# Substitutions in a minibinder against a bacterial NIPSNAP family protein

The target is a NIPSNAP family protein from bacteria.

Target sequence: MVSAQVVEIRSYNLKPGTRDRFHQLFQTEALPLLRRWKVEVVGYGPSLHDRDSYYLMRAFPSLQERERIEDAFYASDEWRQGPREAILACIESYTTVVVRSDEATLRASSPSDLATLTELNQDYLRSVALTARCSTAPRS

Starting binder sequence: GRPDRARLHVNAEYAGNRYELELEADLGKEPAEIQVVRMEPLTDQPDTPLRRRMRLIVRKAAVRKFRAVLRELLGPEEFEELFRPR

Folding the sequences together gives this model.
């Protein structure tokens, strides 16, 4: 029996006026496809603090399995010839954070899932003070 | 030539707690992807739901910072092409 070890938290910034359309497309077309491909969708929905944000949480057994499963799903004809174009037309940008599955965090924060997702909005993220240093390398 | 990988070392402070993070960007992936590869709290922190939420907020802020750094490094056009959703 395989249990989830990582959770992908994806935050979409949607083009103005498109969130209801995105939500309808996700619920009626994308979600059934994800389930057929055995992707565990932990949560999804519109953000309560703004008009144009939408979240998607998916669980995977590991980072390696996340990569394998998502590569296969997004390359599939069912996705590419199905809802992909309509869904992508709604998206302005997105960010992704993958964290270890902490059942206590997900379960204990069930009433606060919206608060956590709300705290991921732009205004709350600016309250984190950051000092950063970047480096780059060519491949191999 | 264009870099294939980038790394961001981050020191973060949020609500009186300090963190050290390492992030990596795989610019050869399609789309390019940023991951937090290490995160350490620098102050003693009990493992509570509040502290888990704070760590999640910090991770998200660091990813957004890395996207901004990469956008500046690569230029807006190349950045958008590399991070275009699939």
């Amino acid at each position: 029996m395989v249990s989830a070890q990582v959770v992908e938290i994806r935050s979409y910034n949607l083009k103005p006026g498109t969130r209801d359309r995105f939500h309808q497309l996700f619920q009626t077309e994308a979600l059934p496809l994800l389930r057929r491909w055995k992707v565990e969708v932990v949560g999804y929905g519109p953000s309560l603090h703004d008009r144009d944000s939408y979240y998607l949480m998916r669980a995977f057994p590991s980072l390696q399995e996340r990569e394998r499963i998502e590569d296969a799903f997004y390359a599939s004809d069912e996705w590419r010839q199905g809802p992909r174009e309509a869904i992508l037309a709604c998206i302005e940008s997105y960010t992704t954070v993958v964290v270890r599955s902490d059942e206590a965090t997900l379960r204990a924060s069930s009433p606060s899932d919206l608060a956590t997702l709300t705290e991921l909005n732009q205004d709350y993220l600016r309250s984190v003070a950051l000092t950063a240093r970047c480096s780059t390398a060519p491949r191999s | 030539g264009r870099p294939d990988r980038a790394r961001l070392h981050v020191n973060a402070e949020y609500a009186g707690n300090r963190y050290e993070l390492e992030l990596e960007a795989d610019l050869g992936k399609e789309p390019a992807e940023i991951q937090v590869v290490r995160m350490e709290p620098l102050t003693d922190q009990p493992d509570t739901p509040l502290r888990r939420r704070m760590r999640l907020i910090v991770r998200k802020a660091a990813v957004r910072k890395f996207r901004a750094v990469l956008r500046e490094l690569l230029g807006p056009e190349e950045f958008e092409e590399l991070f275009r959703p699939r």

All structures and binding effects described here come from calculation, and none has been measured.

## The first strand and the region around binder positions 29 to 35

Q: Round 1 changes the binder's first strand, D to A at position 4 and E to S at position 13. How does it fare?

A: The pair is predicted to be strongly deleterious, so the starting sequence remains the working design. Binder D4 and E13 make backbone hydrogen bonds to target A137 and A129, and D4 also forms a salt bridge with target R139. Alanine cannot supply that charge, which may matter, but the variant has no reliable modelled pose to show which substitution does the harm.

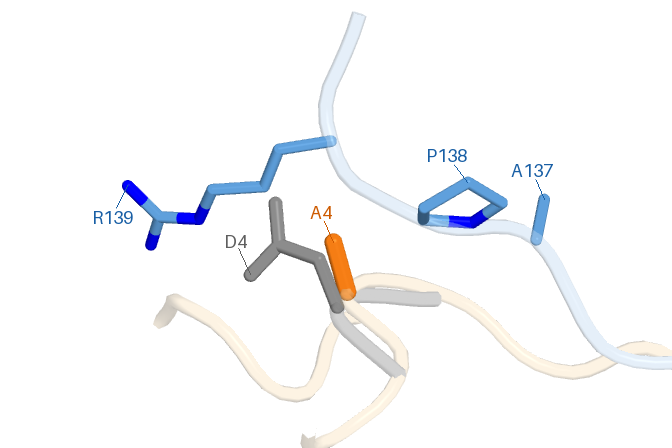
D to A at position 4, with the old side chain gray, the new one orange, and target A137, P138 and R139 blue. Dashes in these pictures mark polar contacts in a single prediction; the text follows the consensus of the predictions, so the two can differ.

Q: What follows from K to R at position 29, in a loop, with Q to L at position 35, in the third strand?

A: This variant is expected to be a much stronger binder and becomes the working design. Binder R29 retains lysine's salt bridges to target E67 and D71. L35 rests against target V98, where glutamine has no lasting contact. The new hydrophobic contact is a plausible source of the gain, though neither substitution is tested alone.

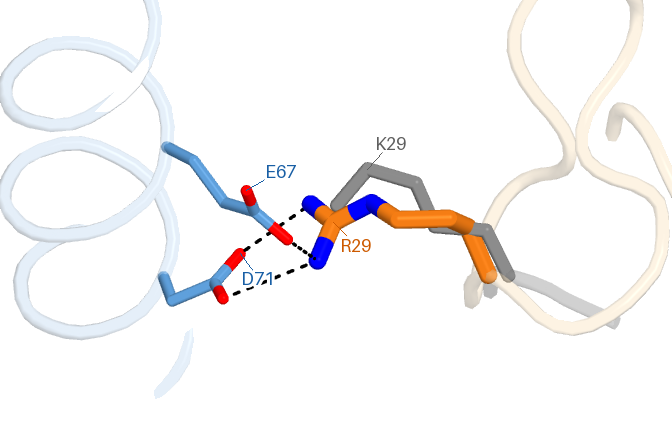
K to R at position 29, beside target E67 and D71.

Q: How do the strands take R to W at position 7 and E to F at position 33?

A: The calculation strongly disfavors them, and both are dropped. Binder R7 pairs through its backbone with target S135, while E33 forms a salt bridge with target R66. Losing that charge pair or adding two bulky rings could be responsible, but the variant cannot be placed on the target with confidence.

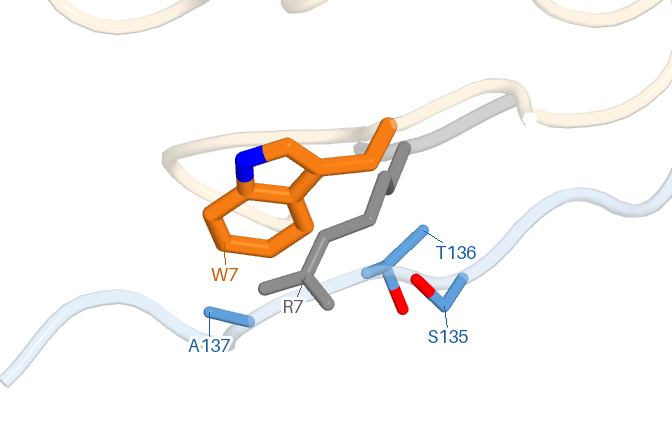
R to W at position 7, near target S135, T136 and A137.

## The binder's tail, loops and strand pairing

Q: What is the effect of P to V at position 85, in the binder's tail?

A: It is predicted to destabilize the complex severely, and proline stays. Binder P85 lies against the ring of target Y94, whereas valine yields no dependable pose. Since valine is also hydrophobic, proline's shape or its restraint on the backbone probably matters.

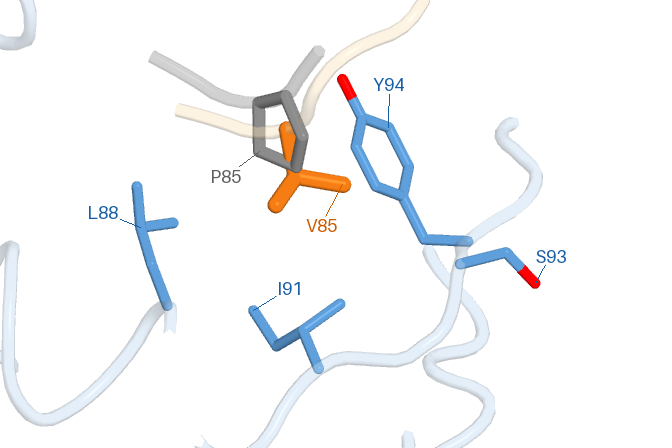
P to V at position 85, with target L88, I91, S93 and Y94.

Q: And P to A at position 85?

A: Alanine scores below the working design, by less than valine does, and is not kept. It still touches target Y94. Elsewhere, binder R52 gains a hydrogen bond to the backbone of target T105, while binder L56 and K60 lose contact with target V99 and L125, respectively. A small side chain may fit more easily than a branched one while still lacking proline's rigidity.

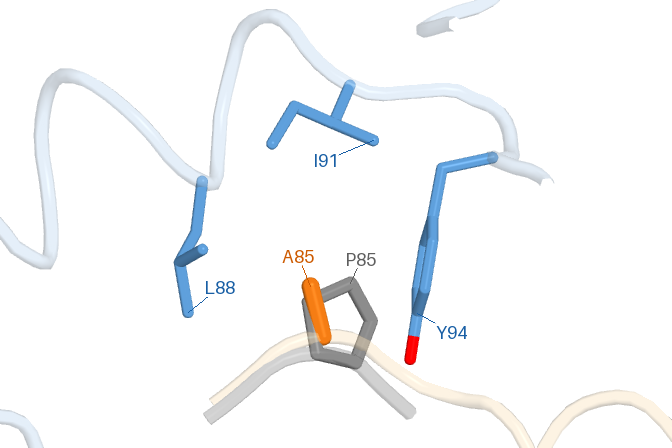
P to A at position 85, with target L88, I91 and Y94.

Q: Round 6 tries H to F at position 9, in the first strand. What happens?

A: The substitution is predicted to be neutral, and histidine is retained. Both residues make the backbone hydrogen bond with target R133. Phenylalanine also leans against that arginine without evident benefit, suggesting that this position works mainly through its backbone.

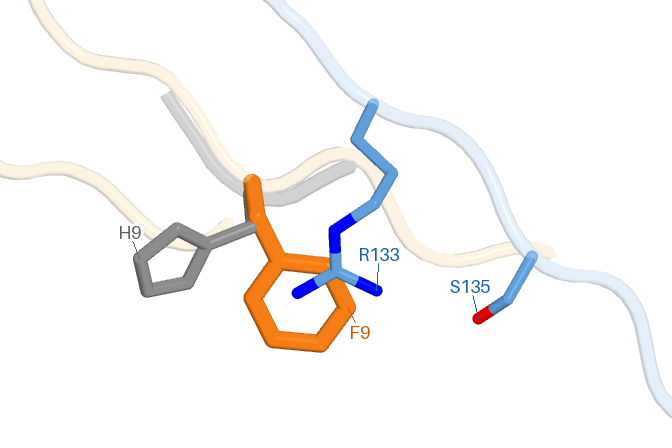
H to F at position 9, next to target R133 and S135.

Q: How does a loop respond to G to D at position 28 and R to V at position 29?

A: A much weaker binder is expected, and the working design stands. Binder G28 only grazes target R139, but R29 forms salt bridges with target E67 and D71. The variant has no trustworthy pose. Removing a positive charge and adding a negative one near these acids is a likely cause, although losing glycine's flexibility could also contribute.

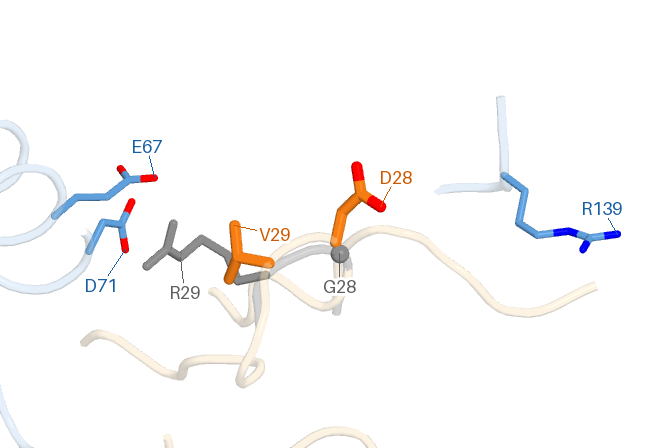
R to V at position 29 and G to D at position 28, with target E67, D71 and R139.

## The first helix and its surroundings

Q: What comes of E to W at position 33, in the third strand, with R to W at position 67, in the first helix?

A: The pair scores far below the working design and is discarded. Binder E33 pairs with target R66, and binder R67 donates a hydrogen bond to the backbone of target Y94. Bulky tryptophans may suit these polar sites poorly, but no convincing complex emerges, and the two effects cannot be separated.

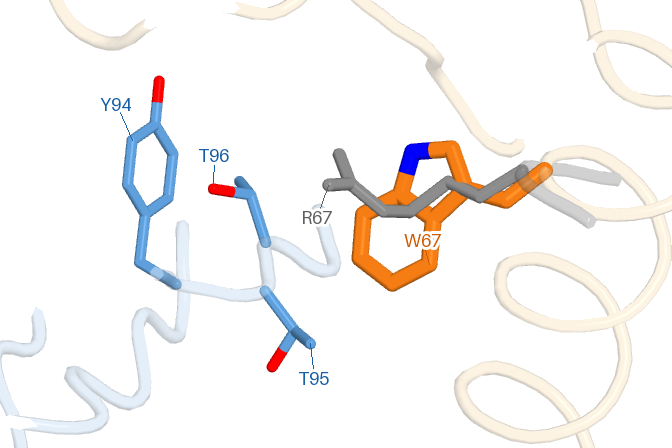
R to W at position 67, near target Y94, T95 and T96.

Q: Round 9 combines L to F at position 8, in the first strand, with V to I at position 69, in the helix. What is the result?

A: The combination is predicted to be deleterious and is left behind. Binder L8 and V69 both touch target C134. F8 preserves leucine's contacts with target A132 and C134, but I69 makes no steady contact. Binder K65 also loses target A132, although R52 gains a hydrogen bond to the backbone of target D102. The patch around target C134 may have little room for larger side chains.

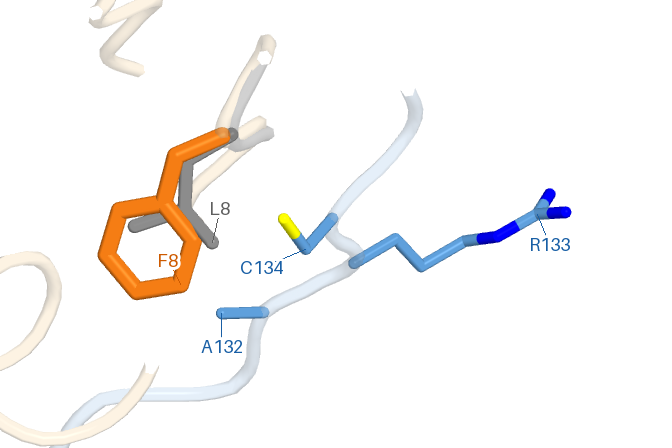
L to F at position 8, beside target A132, R133 and C134.

Q: Early in the helix, what do L to E at position 50 and R to L at position 53 do?

A: They are predicted to stabilize the complex, and both enter the working design. Binder R53 touches target L117, whereas L53 reaches both L117 and L106, a sensible match of hydrophobic side chains. Binder R52 gains a hydrogen bond to the backbone of target T105, and V63 gains contact with target T95. Position 50 has no persistent target contact in either form, so the contacts point toward L53 without isolating it.

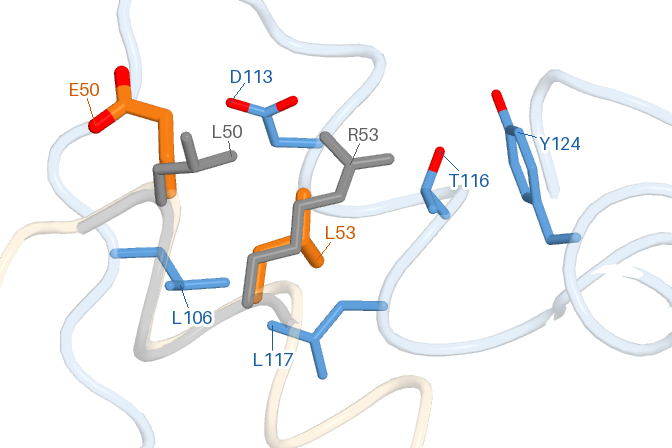
R to L at position 53 and L to E at position 50, with target residues including L106 and L117.

Q: Further along the helix, how do R to M at position 55 and K to I at position 60 fare?

A: They are heavily disfavored by the calculation and are not adopted. Methionine gives up the salt bridge between binder R55 and target E103. Binder K60 hydrogen bonds to target S11 and lies against L120 and L125, whereas isoleucine touches target V97 and L125 but cannot make that bond. Nonpolar contact seems a poor exchange for these polar interactions.

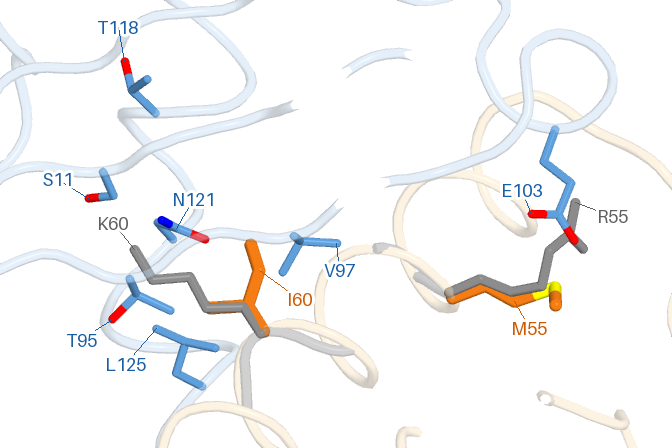
K to I at position 60 and R to M at position 55, with target residues including S11, V97, E103 and L125.

## Around target Y94 and along the helix face

Q: Round 12 returns to the tail with P to E at position 85. How does it compare?

A: Glutamate is predicted to be highly deleterious, so proline remains. Binder E85 keeps the contact with target Y94, adds one with L88 and forms a salt bridge with target R10. The backbone of binder F83 also gains a hydrogen bond to target Y94. These gains do not explain the result, but valine, alanine and glutamate all lack proline's ring, which may hold the tail in shape.

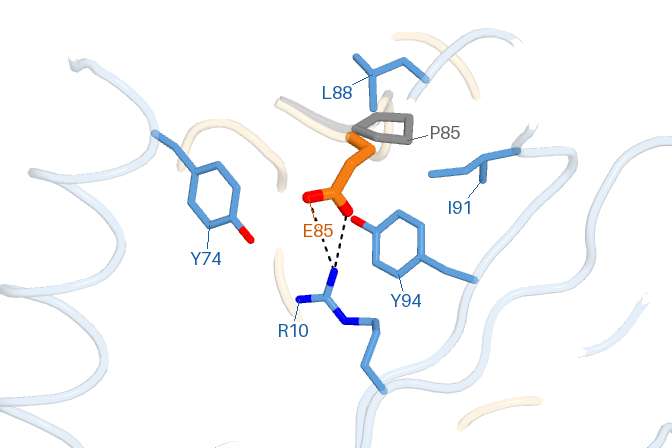
P to E at position 85, among target R10, Y74, L88, I91 and Y94.

Q: What about A to F at position 62 and F to M at position 66, both in the helix?

A: The variant scores about level with the working design, which is unchanged. Binder A62 only brushes target L130, while F62 settles against target L125 and S127. M66 loses phenylalanine's faint contact with target C134. Nearby contacts shift too: binder Y14 trades target S127 for Y124, and A61 loses target V128. Gains and losses may roughly cancel.

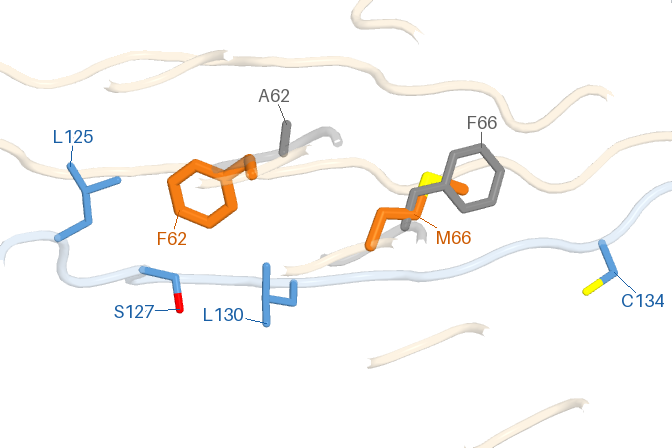
A to F at position 62 and F to M at position 66, with target L125, S127, L130 and C134.

Q: What if R to M at position 55 is paired with K to L at position 60?

A: This pair is predicted to destabilize the complex greatly and is set aside. Binder L60 touches target T95, V97, L120 and L125, but the hydrogen bond to target S11 and the salt bridge from position 55 to target E103 are gone. Broader packing apparently does not compensate. Because round 11 also contains M55, the cost could lie at either position or both.

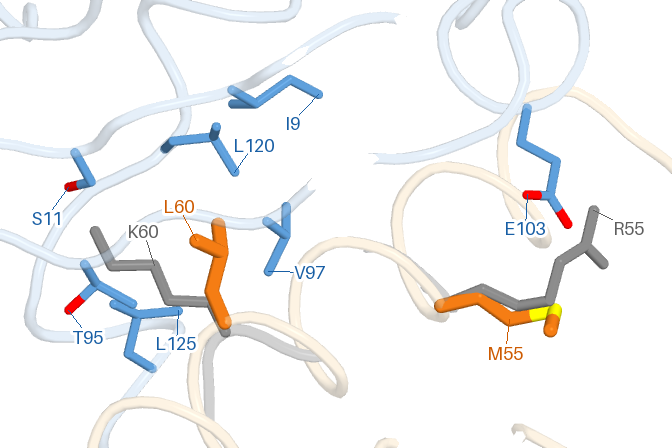
K to L at position 60 and R to M at position 55, with target residues including S11, T95, V97, E103, L120 and L125.

Q: Back on the first strand, what does H to D at position 9 do?

A: Predicted binding is essentially unchanged, and histidine stays. Aspartate keeps the backbone hydrogen bond to target R133, and binder P49 picks up a contact with target L106. Three very different side chains now perform alike here, supporting the inference that backbone pairing is what counts.

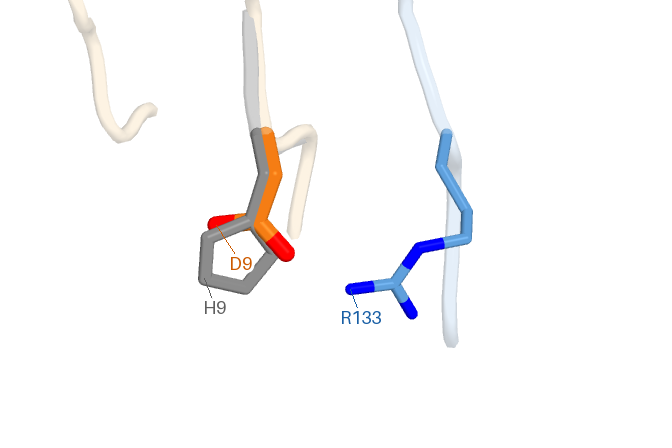
H to D at position 9, next to target R133.

Q: Round 16 alters the helix with I to M at position 57 and V to S at position 63. What is the outcome?

A: The variant is expected to be a far weaker binder and is dropped. Binder M57 keeps isoleucine's contact with target L120 and adds Y124, but S63 loses valine's contact with target T95. A small polar serine may leave that surface poorly covered, though a cost from methionine cannot be excluded.

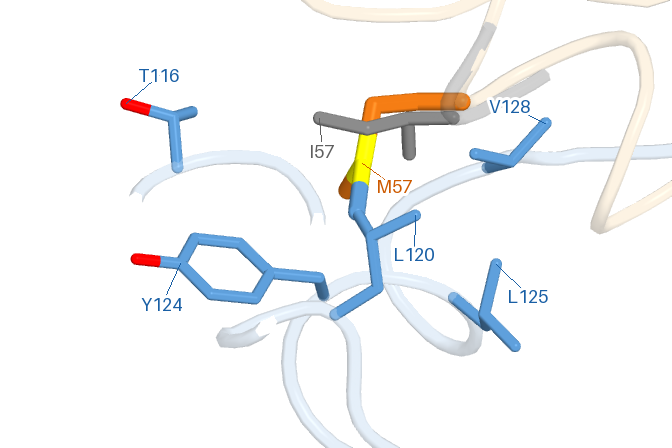
I to M at position 57, with target T116, L120, Y124, L125 and V128.

Q: How does the helix take R to Q at position 67?

A: Glutamine is predicted to be beneficial and joins the working design. It preserves arginine's hydrogen bond to the backbone of target Y94 and adds one to target T95. Binder R64 now touches T95 too, and the backbone of binder F83 bonds to Y94, while K60 loses target L120. An amide can both donate and accept hydrogen bonds, which may suit this site better than a long arginine or a bulky tryptophan.

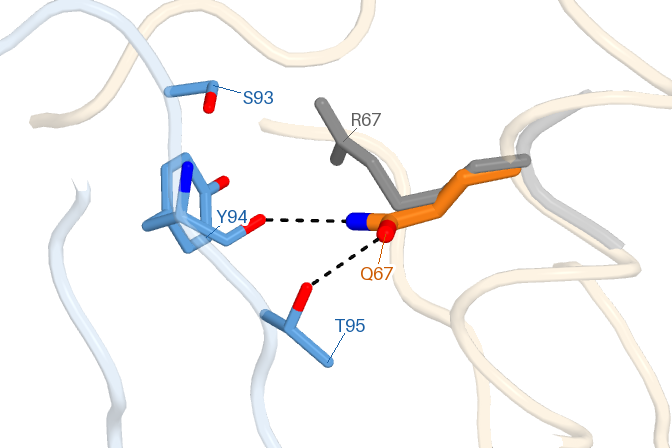
R to Q at position 67, beside target S93, Y94 and T95.

Q: What results from L to V at position 56 and V to A at position 63, on the same helix?

A: The calculation disfavors the pair, and neither is kept. Binder L56 sits against target I9 and V99, and V63 against target T95, but the shorter replacements hardly reach them. The salt bridge from binder R55 to target E103 also disappears, and binder L53 trades target L106 for L117. This face probably needs enough bulk to stay seated.

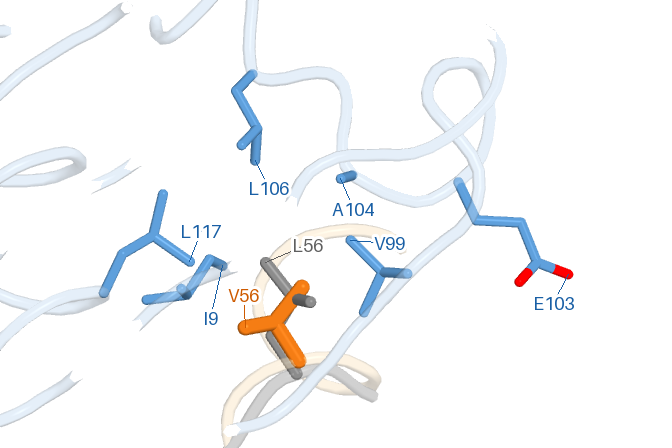
L to V at position 56, with target I9, V99, E103, A104, L106 and L117.

## The whole interface

The best design overall comes from round 17 and is expected to be a much stronger binder than the start. It carries K to R at position 29, Q to L at position 35, L to E at position 50, R to L at position 53 and R to Q at position 67.

Final binder sequence: GRPDRARLHVNAEYAGNRYELELEADLGREPAEILVVRMEPLTDQPDTPERRLMRLIVRKAAVRKFQAVLRELLGPEEFEELFRPR

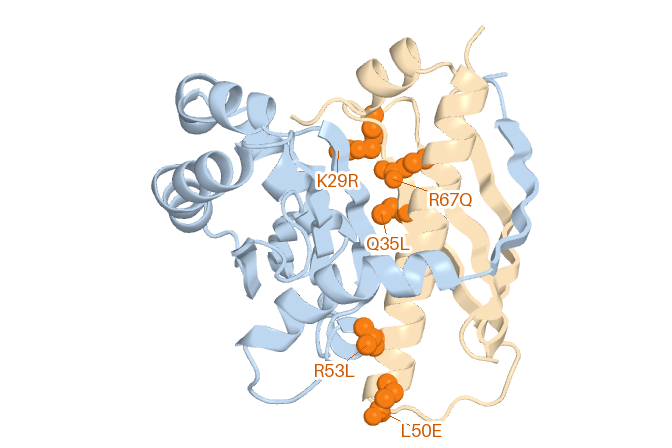
The final complex, with the target pale blue, the binder pale orange and side chains that differ from the start as orange spheres.

The predictions favor a binder whose first strand pairs through its backbone with target A129 to A137. Binder position 9 tolerates varied side chains, while L8 and V69 are preferred over a larger pair beside target C134.

They also favor medium-sized hydrophobic side chains: binder L35 against target V98, L53 against target L106, L56 against target I9 and V99, and V63 against target T95. Around these, the preferred design matches polar partners, with binder R29 at target E67 and D71, E33 at target R66, R55 at target E103, K60 at target S11, and Q67 at target Y94 and T95. In the tail, P85 rests on target Y94 and R86 pairs with target E70 and D71.

Single substitutions support glutamine at position 67 and proline at position 85, whereas the other preferences rest on paired substitutions or modelled contacts. The calculations argue against replacing that proline, shrinking the helix's hydrophobic face, or exchanging paired charges for nonpolar side chains, even when new contacts appear.